# Fitting a minibinder to a helical face of a 2TM effector domain

The surface covered by this 93-residue minibinder is helical and largely nonpolar, with charged side chains toward its edges. It belongs to a SMODS and SLOG-associating 2TM effector domain-containing protein from the Rhizobium/Agrobacterium group. Every structure and binding outcome here comes from computation rather than experiment.

Target sequence: MVVSPDENGQQLAIEEYKYVRDMLKTNIDIMEKNESLILLAMAAVYGFLIKDLKFEFGHATLSLIVPFALSLFGYLRYRALDRVIGVHNDYLQGIEARHPVFLGWTQFYRKEKEKKSTETSLRSSRDLFWRSLIGGSGAIFLLANTIPLCKN

Starting binder: MSKLTDALTAVVKYFAADDEETEKKYAKEALEAAEEIVDEAEEEGDSDDYDYYLQMMQQLLIVFAVALALSKRFPGDKPIRERALKLLSRLSV

Binder helix 1 lies along the target from Leu37 to Asp52, while helix 3 reaches from target Phe48 and Asp52 across to Phe73, Arg77 and Ala80. Each variant edits the best binder so far, called the template, and is compared with it.

## 1. L8Y/M57V/Q58M/F64K

Binder Leu8 rests on target Leu37, Leu40 and Ala41, Met57 on target Phe73, and Phe64 on target Val66. Binder Gln58 hydrogen-bonds to the target's Arg77 and Leu70 backbone. Do these edits favour or disfavour predicted binding?

They strongly disfavour it, leaving no reliable placement. Lost hydrogen bonds or a charge beside Val66 could be responsible, but no edit is isolated.

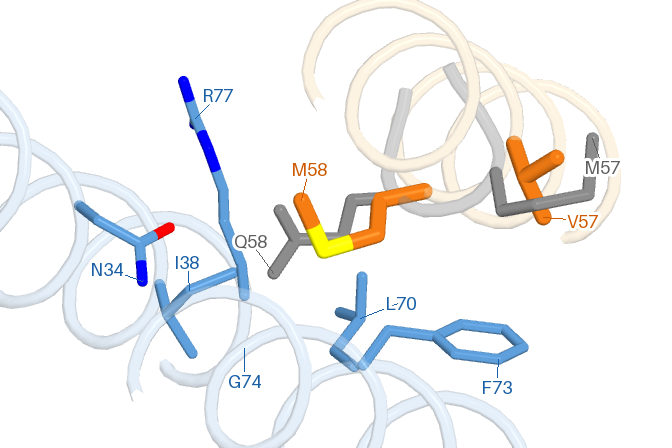
Q58M and M57V near target Leu70, Phe73 and Arg77, with old side chains gray, new ones orange and target residues blue. In every panel, a dashed line is a polar contact in that particular model; the text follows the consensus of the predictions, so the two can differ.

## 2. L4V/E23P/Q55R/A65H

Binder Leu4, Gln55 and Ala65 touch target Leu37, Arg77 and Val45 respectively, and binder Glu23 forms a salt bridge with target Lys51. Is this variant a weaker or stronger partner in the model?

Much weaker, it appears, and its position is uncertain. Proline removes the salt bridge and may disrupt helix 2, while histidine may crowd the interface.

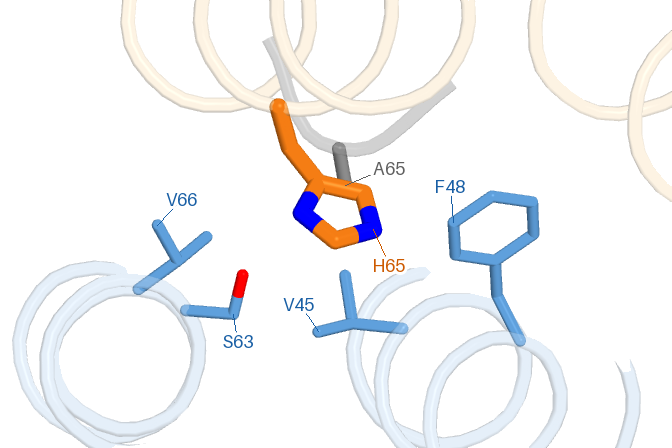
A65H beside target Val45, Phe48 and Val66.

## 3. L8F/D51N/L54R/A69Y

Binder Leu8 sits by target Leu37, and Asp51 pairs with target Arg77. Binder Leu54 meets target Phe73, Leu76 and Arg77, and Ala69 meets target Phe48. How is the computed favourability of binding affected?

It goes down sharply, with no dependable pose. Larger rings may not fit, and an arginine at 54 would face both nonpolar residues and a like charge.

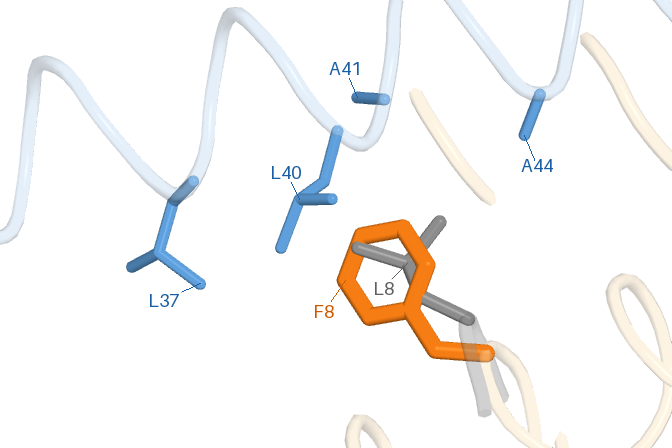
L8F beside target Leu37, Leu40 and Ala41.

## 4. K86E

Binder Lys86, in helix 4, has no lasting contact with the target. Is reversing its charge predicted to make the binder stickier?

No, likely unchanged. Glutamate stays out of contact too, which probably explains the indifference. The template keeps lysine.

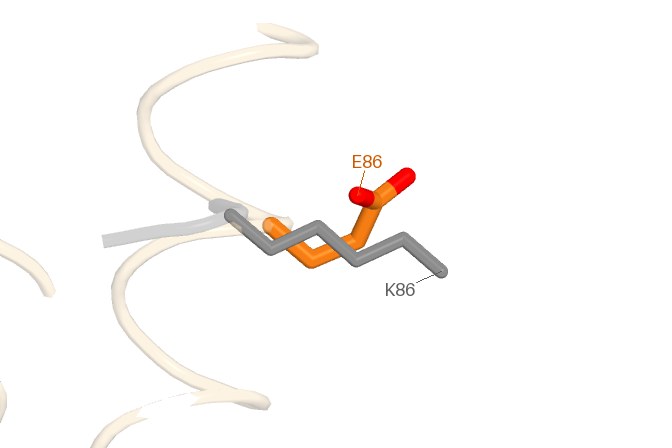
K86E, with no target residue close enough to draw.

## 5. R81Y

Binder Arg81, also in helix 4, makes no sustained target contact. Does tyrosine favour or disfavour predicted binding?

It favours binding, and the variant becomes the template. Tyr81 also stays clear of the target. Elsewhere, binder Lys72 gains contact with target Leu53, while binder Leu4 slips from target Leu37. The effect seems indirect, and the contacts do not explain it.

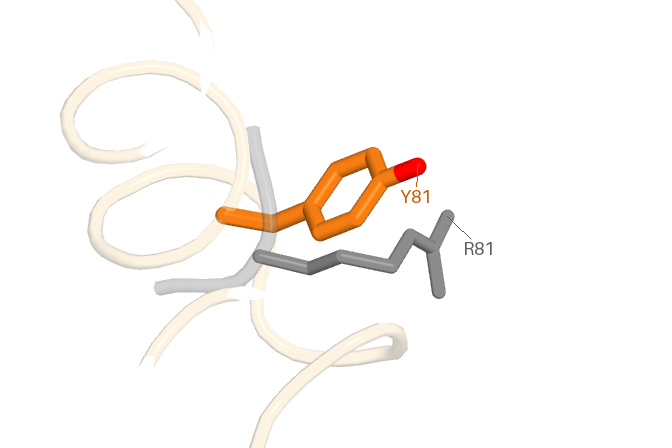
R81Y, with no target residue within drawing range.

## 6. D51R/Q55D/F64V/V66F

Binder Asp51 pairs with target Arg77 and touches Leu81, while binder Gln55 leans on the same arginine. Binder Phe64 covers target Val66, and the binder's own Val66 began against target Phe48. Is the variant a weaker or stronger modelled partner?

Far weaker, with no convincing placement. Repulsion between binder Arg51 and target Arg77 is plausible, as is a poor fit after the size changes at 64 and 66.

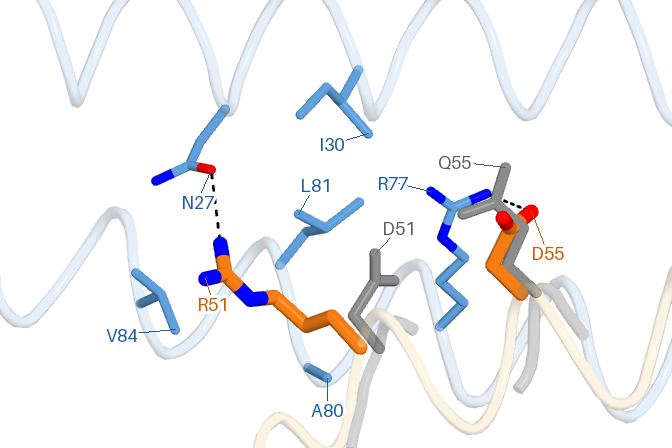
D51R and Q55D near target Arg77, Ala80 and Leu81.

## 7. L4A/F15I/D51L/A65G

Binder Leu4 only grazes target Leu37, and Phe15 lies against target Ala44, Gly47, Phe48 and Lys51. Binder Asp51 pairs with target Arg77, and Ala65 touches target Val45. What happens to the computed favourability of binding?

It goes up, and all four edits enter the template. Binder Ile15 keeps the nonpolar contacts and, like Ala17, forms a backbone hydrogen bond with target Lys51. Binder Leu51 trades the salt bridge for a seat on target Ala80 and Leu81. Binder Ala4 and Gly65 make only faint contact.

Binder Val12 now reaches target Ala44, while Gln58 loses its bond to the target's Leu70 backbone. Smaller side chains may let the helices settle differently, though no single edit can be credited.

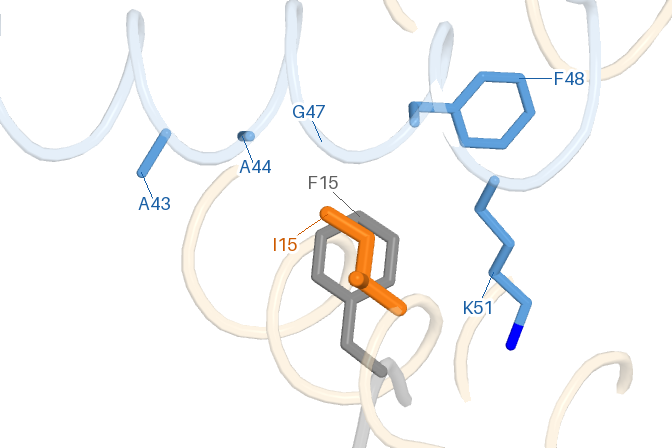
F15I beside target Ala44, Gly47, Phe48 and Lys51.

## 8. L51D/M57Q/F64G/L68Y

Binder Leu51 touches target Ala80 and Leu81, and Met57 touches target Phe73. Binder Phe64 covers target Val66, and Leu68 meets target Leu62 and Ser63. Are these edits predicted to make the binder stickier?

No, likely far less sticky, and no clear pose emerges. Aspartate at 51 was tolerated earlier, so the combined loss of nonpolar surface is a better explanation than that edit alone.

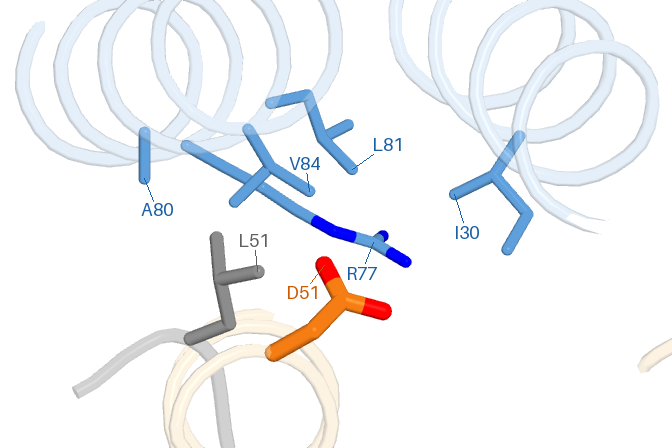
L51D near target Arg77, Ala80 and Leu81.

## 9. L68K

Binder Leu68 nestles against target Leu62 and Ser63. Does lysine favour or disfavour predicted binding?

It strongly disfavours binding, and the binder can no longer be placed reliably. Burying a charge here probably costs too much, since lysine would shed water with no obvious acidic partner.

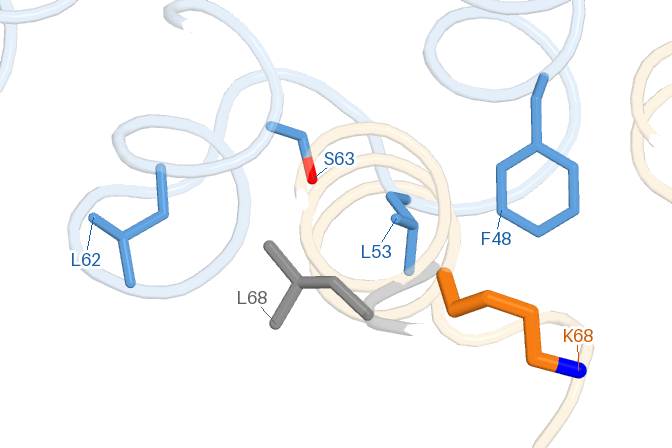
L68K overlaid on the template's pose, near target Leu53, Leu62 and Ser63.

## 10. A4I

Binder Ala4 just brushes target Leu37. Does isoleucine give a weaker or stronger predicted partner?

Much weaker, it appears. Ile4 does settle against target Leu37, while binder Arg73 loses contact with target Phe48. These changes hardly explain so large a drop. Leucine was tolerated here, so branching close to the backbone may matter more than size.

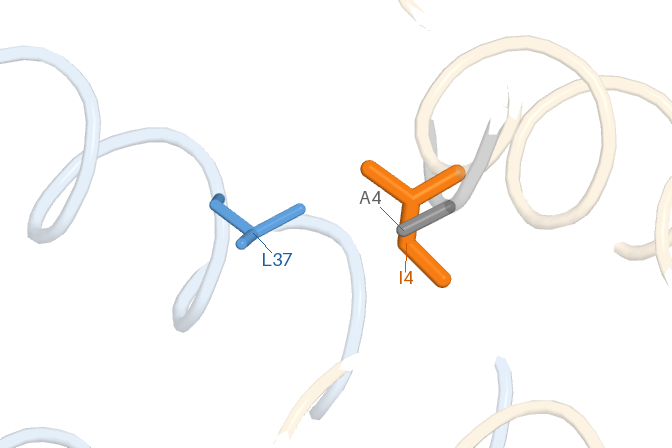
A4I beside target Leu37.

## 11. K72F

Binder Lys72 now rests on target His59. How does phenylalanine affect the computed favourability of binding?

It is essentially unaffected, so lysine stays. The ring touches target Leu53 as well as His59, suggesting a tolerant edge where extra contact earns little.

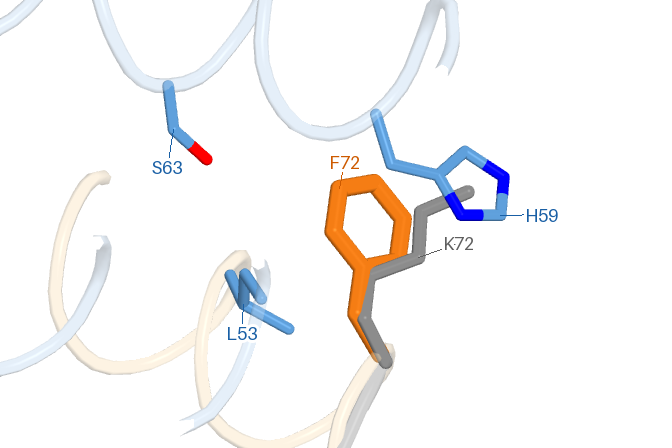
K72F near target Leu53 and His59.

## 12. V12I/L51R/L61R/I62R

Binder Val12 touches target Ala44, and Leu51 touches target Ala80 and Leu81. Binder Leu61 covers target Ala69, Leu70 and Phe73, while Ile62 meets target Leu37 and Leu70. Is the variant predicted to be stickier?

No, likely much less sticky, with no trustworthy pose. The arginines probably force charge into nonpolar parts of the interface.

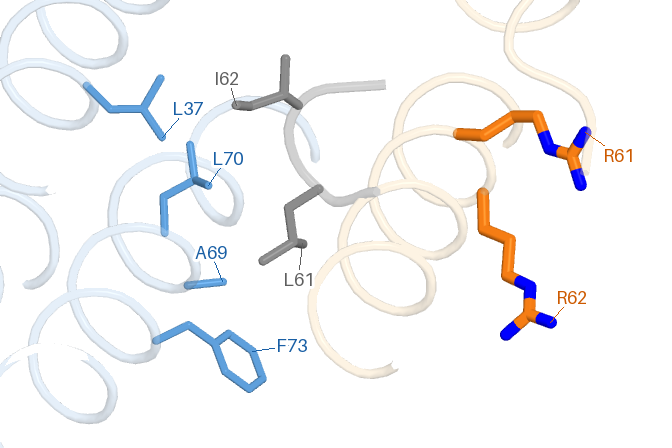
L61R and I62R overlaid on the template's pose, near target Leu37, Ala69, Leu70 and Phe73.

## 13. L51Y/Q55S/Q58V/K72P

Binder Leu51 lies by target Ala80 and Leu81, Gln55 by target Arg77, and Lys72 by target His59. Binder Gln58 now hydrogen-bonds to target Asn34 and Arg77. Do the edits favour or disfavour modelled binding?

They heavily disfavour it, leaving the arrangement unresolved. Valine cannot make glutamine's side-chain hydrogen bonds, and proline may distort helix 3. Either could contribute.

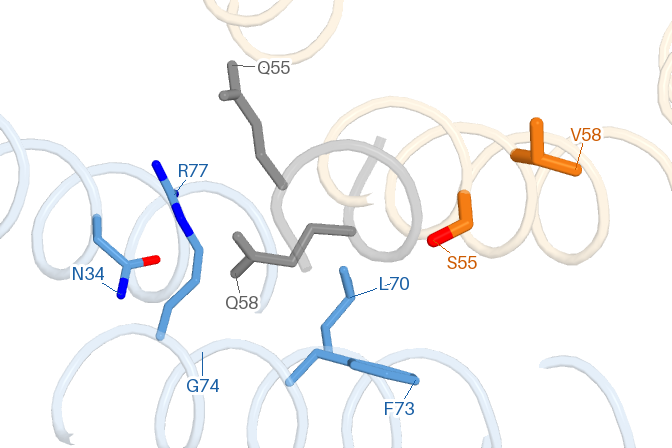
Q58V and Q55S overlaid on the template's pose, near target Asn34, Phe73 and Arg77.

## 14. Q55E

Binder Gln55 lies against target Arg77. Does glutamate make a weaker or stronger predicted partner?

Apparently neither, and glutamine stays. Glu55 keeps the contact and adds a salt bridge, whose attraction may be offset by the cost of displacing water from both charges.

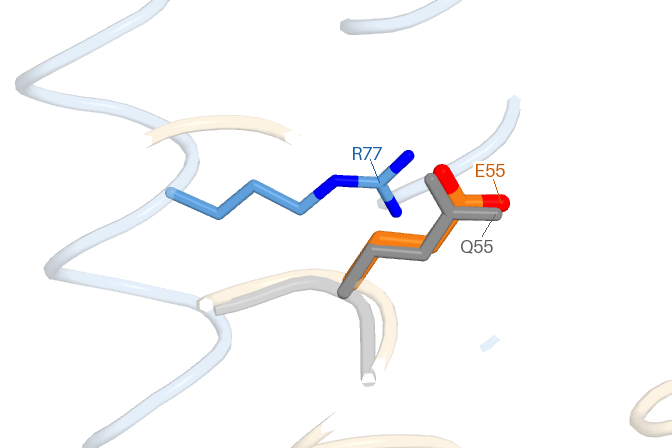
Q55E beside target Arg77.

## 15. V12I

Binder Val12 sits on target Ala44. How does isoleucine alone affect the computed favourability of binding?

It is about the same, so valine stays. Ile12 also reaches target Ala43, and binder Lys72 pairs with target Glu56. Losses may cancel these gains, including binder Ala17's hydrogen bond to target Lys51. This result points to the arginines as the trouble in variant 12.

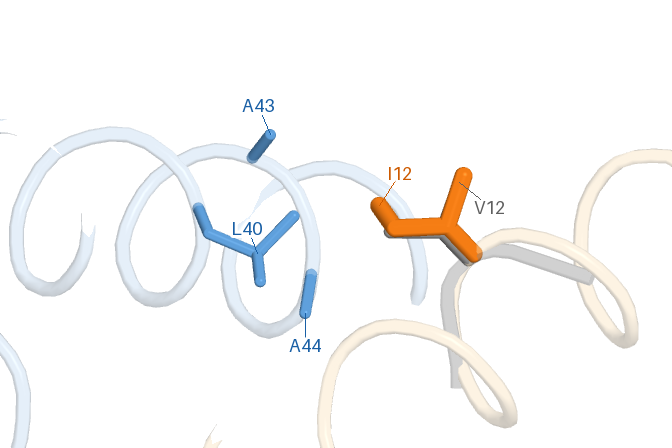
V12I near target Leu40, Ala43 and Ala44.

## 16. M1S/L54F/L61F/L70K

Binder Met1 touches target Leu37, and binder Leu70 touches target Phe48. Binder Leu54 and Leu61 flank target Phe73. Are these edits predicted to make the binder stickier?

No, likely far less sticky, and no firm placement is found. The new rings may crowd target Phe73, while serine and lysine weaken nonpolar contacts.

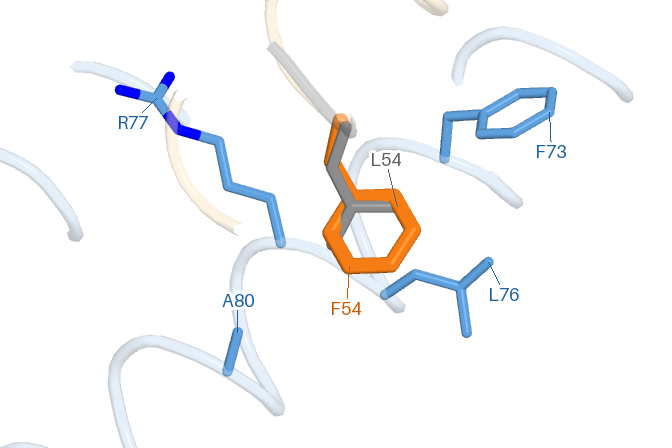
L54F near target Phe73, Leu76, Arg77 and Ala80.

## The resulting binder

The best design is variant 7, carrying L4A/F15I/D51L/A65G/R81Y. Its predicted binding is far better than the start's, and its interface is modelled with confidence.

Final binder: MSKATDALTAVVKYIAADDEETEKKYAKEALEAAEEIVDEAEEEGDSDDYLYYLQMMQQLLIVFGVALALSKRFPGDKPIYERALKLLSRLSV

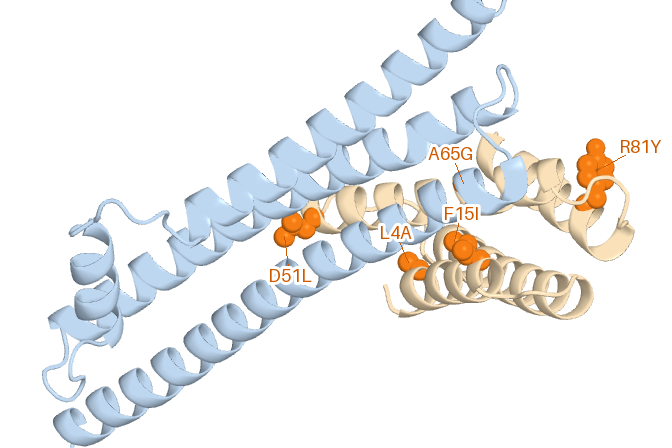
The whole final complex, with the target pale blue, the binder pale orange and side chains that differ from the start as orange spheres.

## What this target wants

The predictions favour close nonpolar packing along two binder helices. In helix 1, Leu8, Val11, Val12 and Ile15 cover the target from Leu37 to Phe48. In helix 3, Leu54, Met57 and Leu61 surround target Phe73, with Leu51, Ile62, Phe64 and Leu68 extending the patch. Small residues at 4 and 65 accompany the best result, though they arrive as part of a group.

The favoured design also supplies polar partners. Binder Gln58 hydrogen-bonds to target Asn34 and Arg77, binder Glu23 pairs with target Lys51, and binder Tyr14 and Arg73 engage target Asp52. Away from the interface, the models prefer tyrosine to arginine at binder position 81.

The clearest things to avoid are lysine at binder position 68 and isoleucine at 4, each predicted to be very costly alone. Grouped edits also caution against charges at 54, 61 and 62, large rings at 8, 54 and 61, and proline within helices. Added contacts at 12, 55 and 72 bring no clear predicted gain.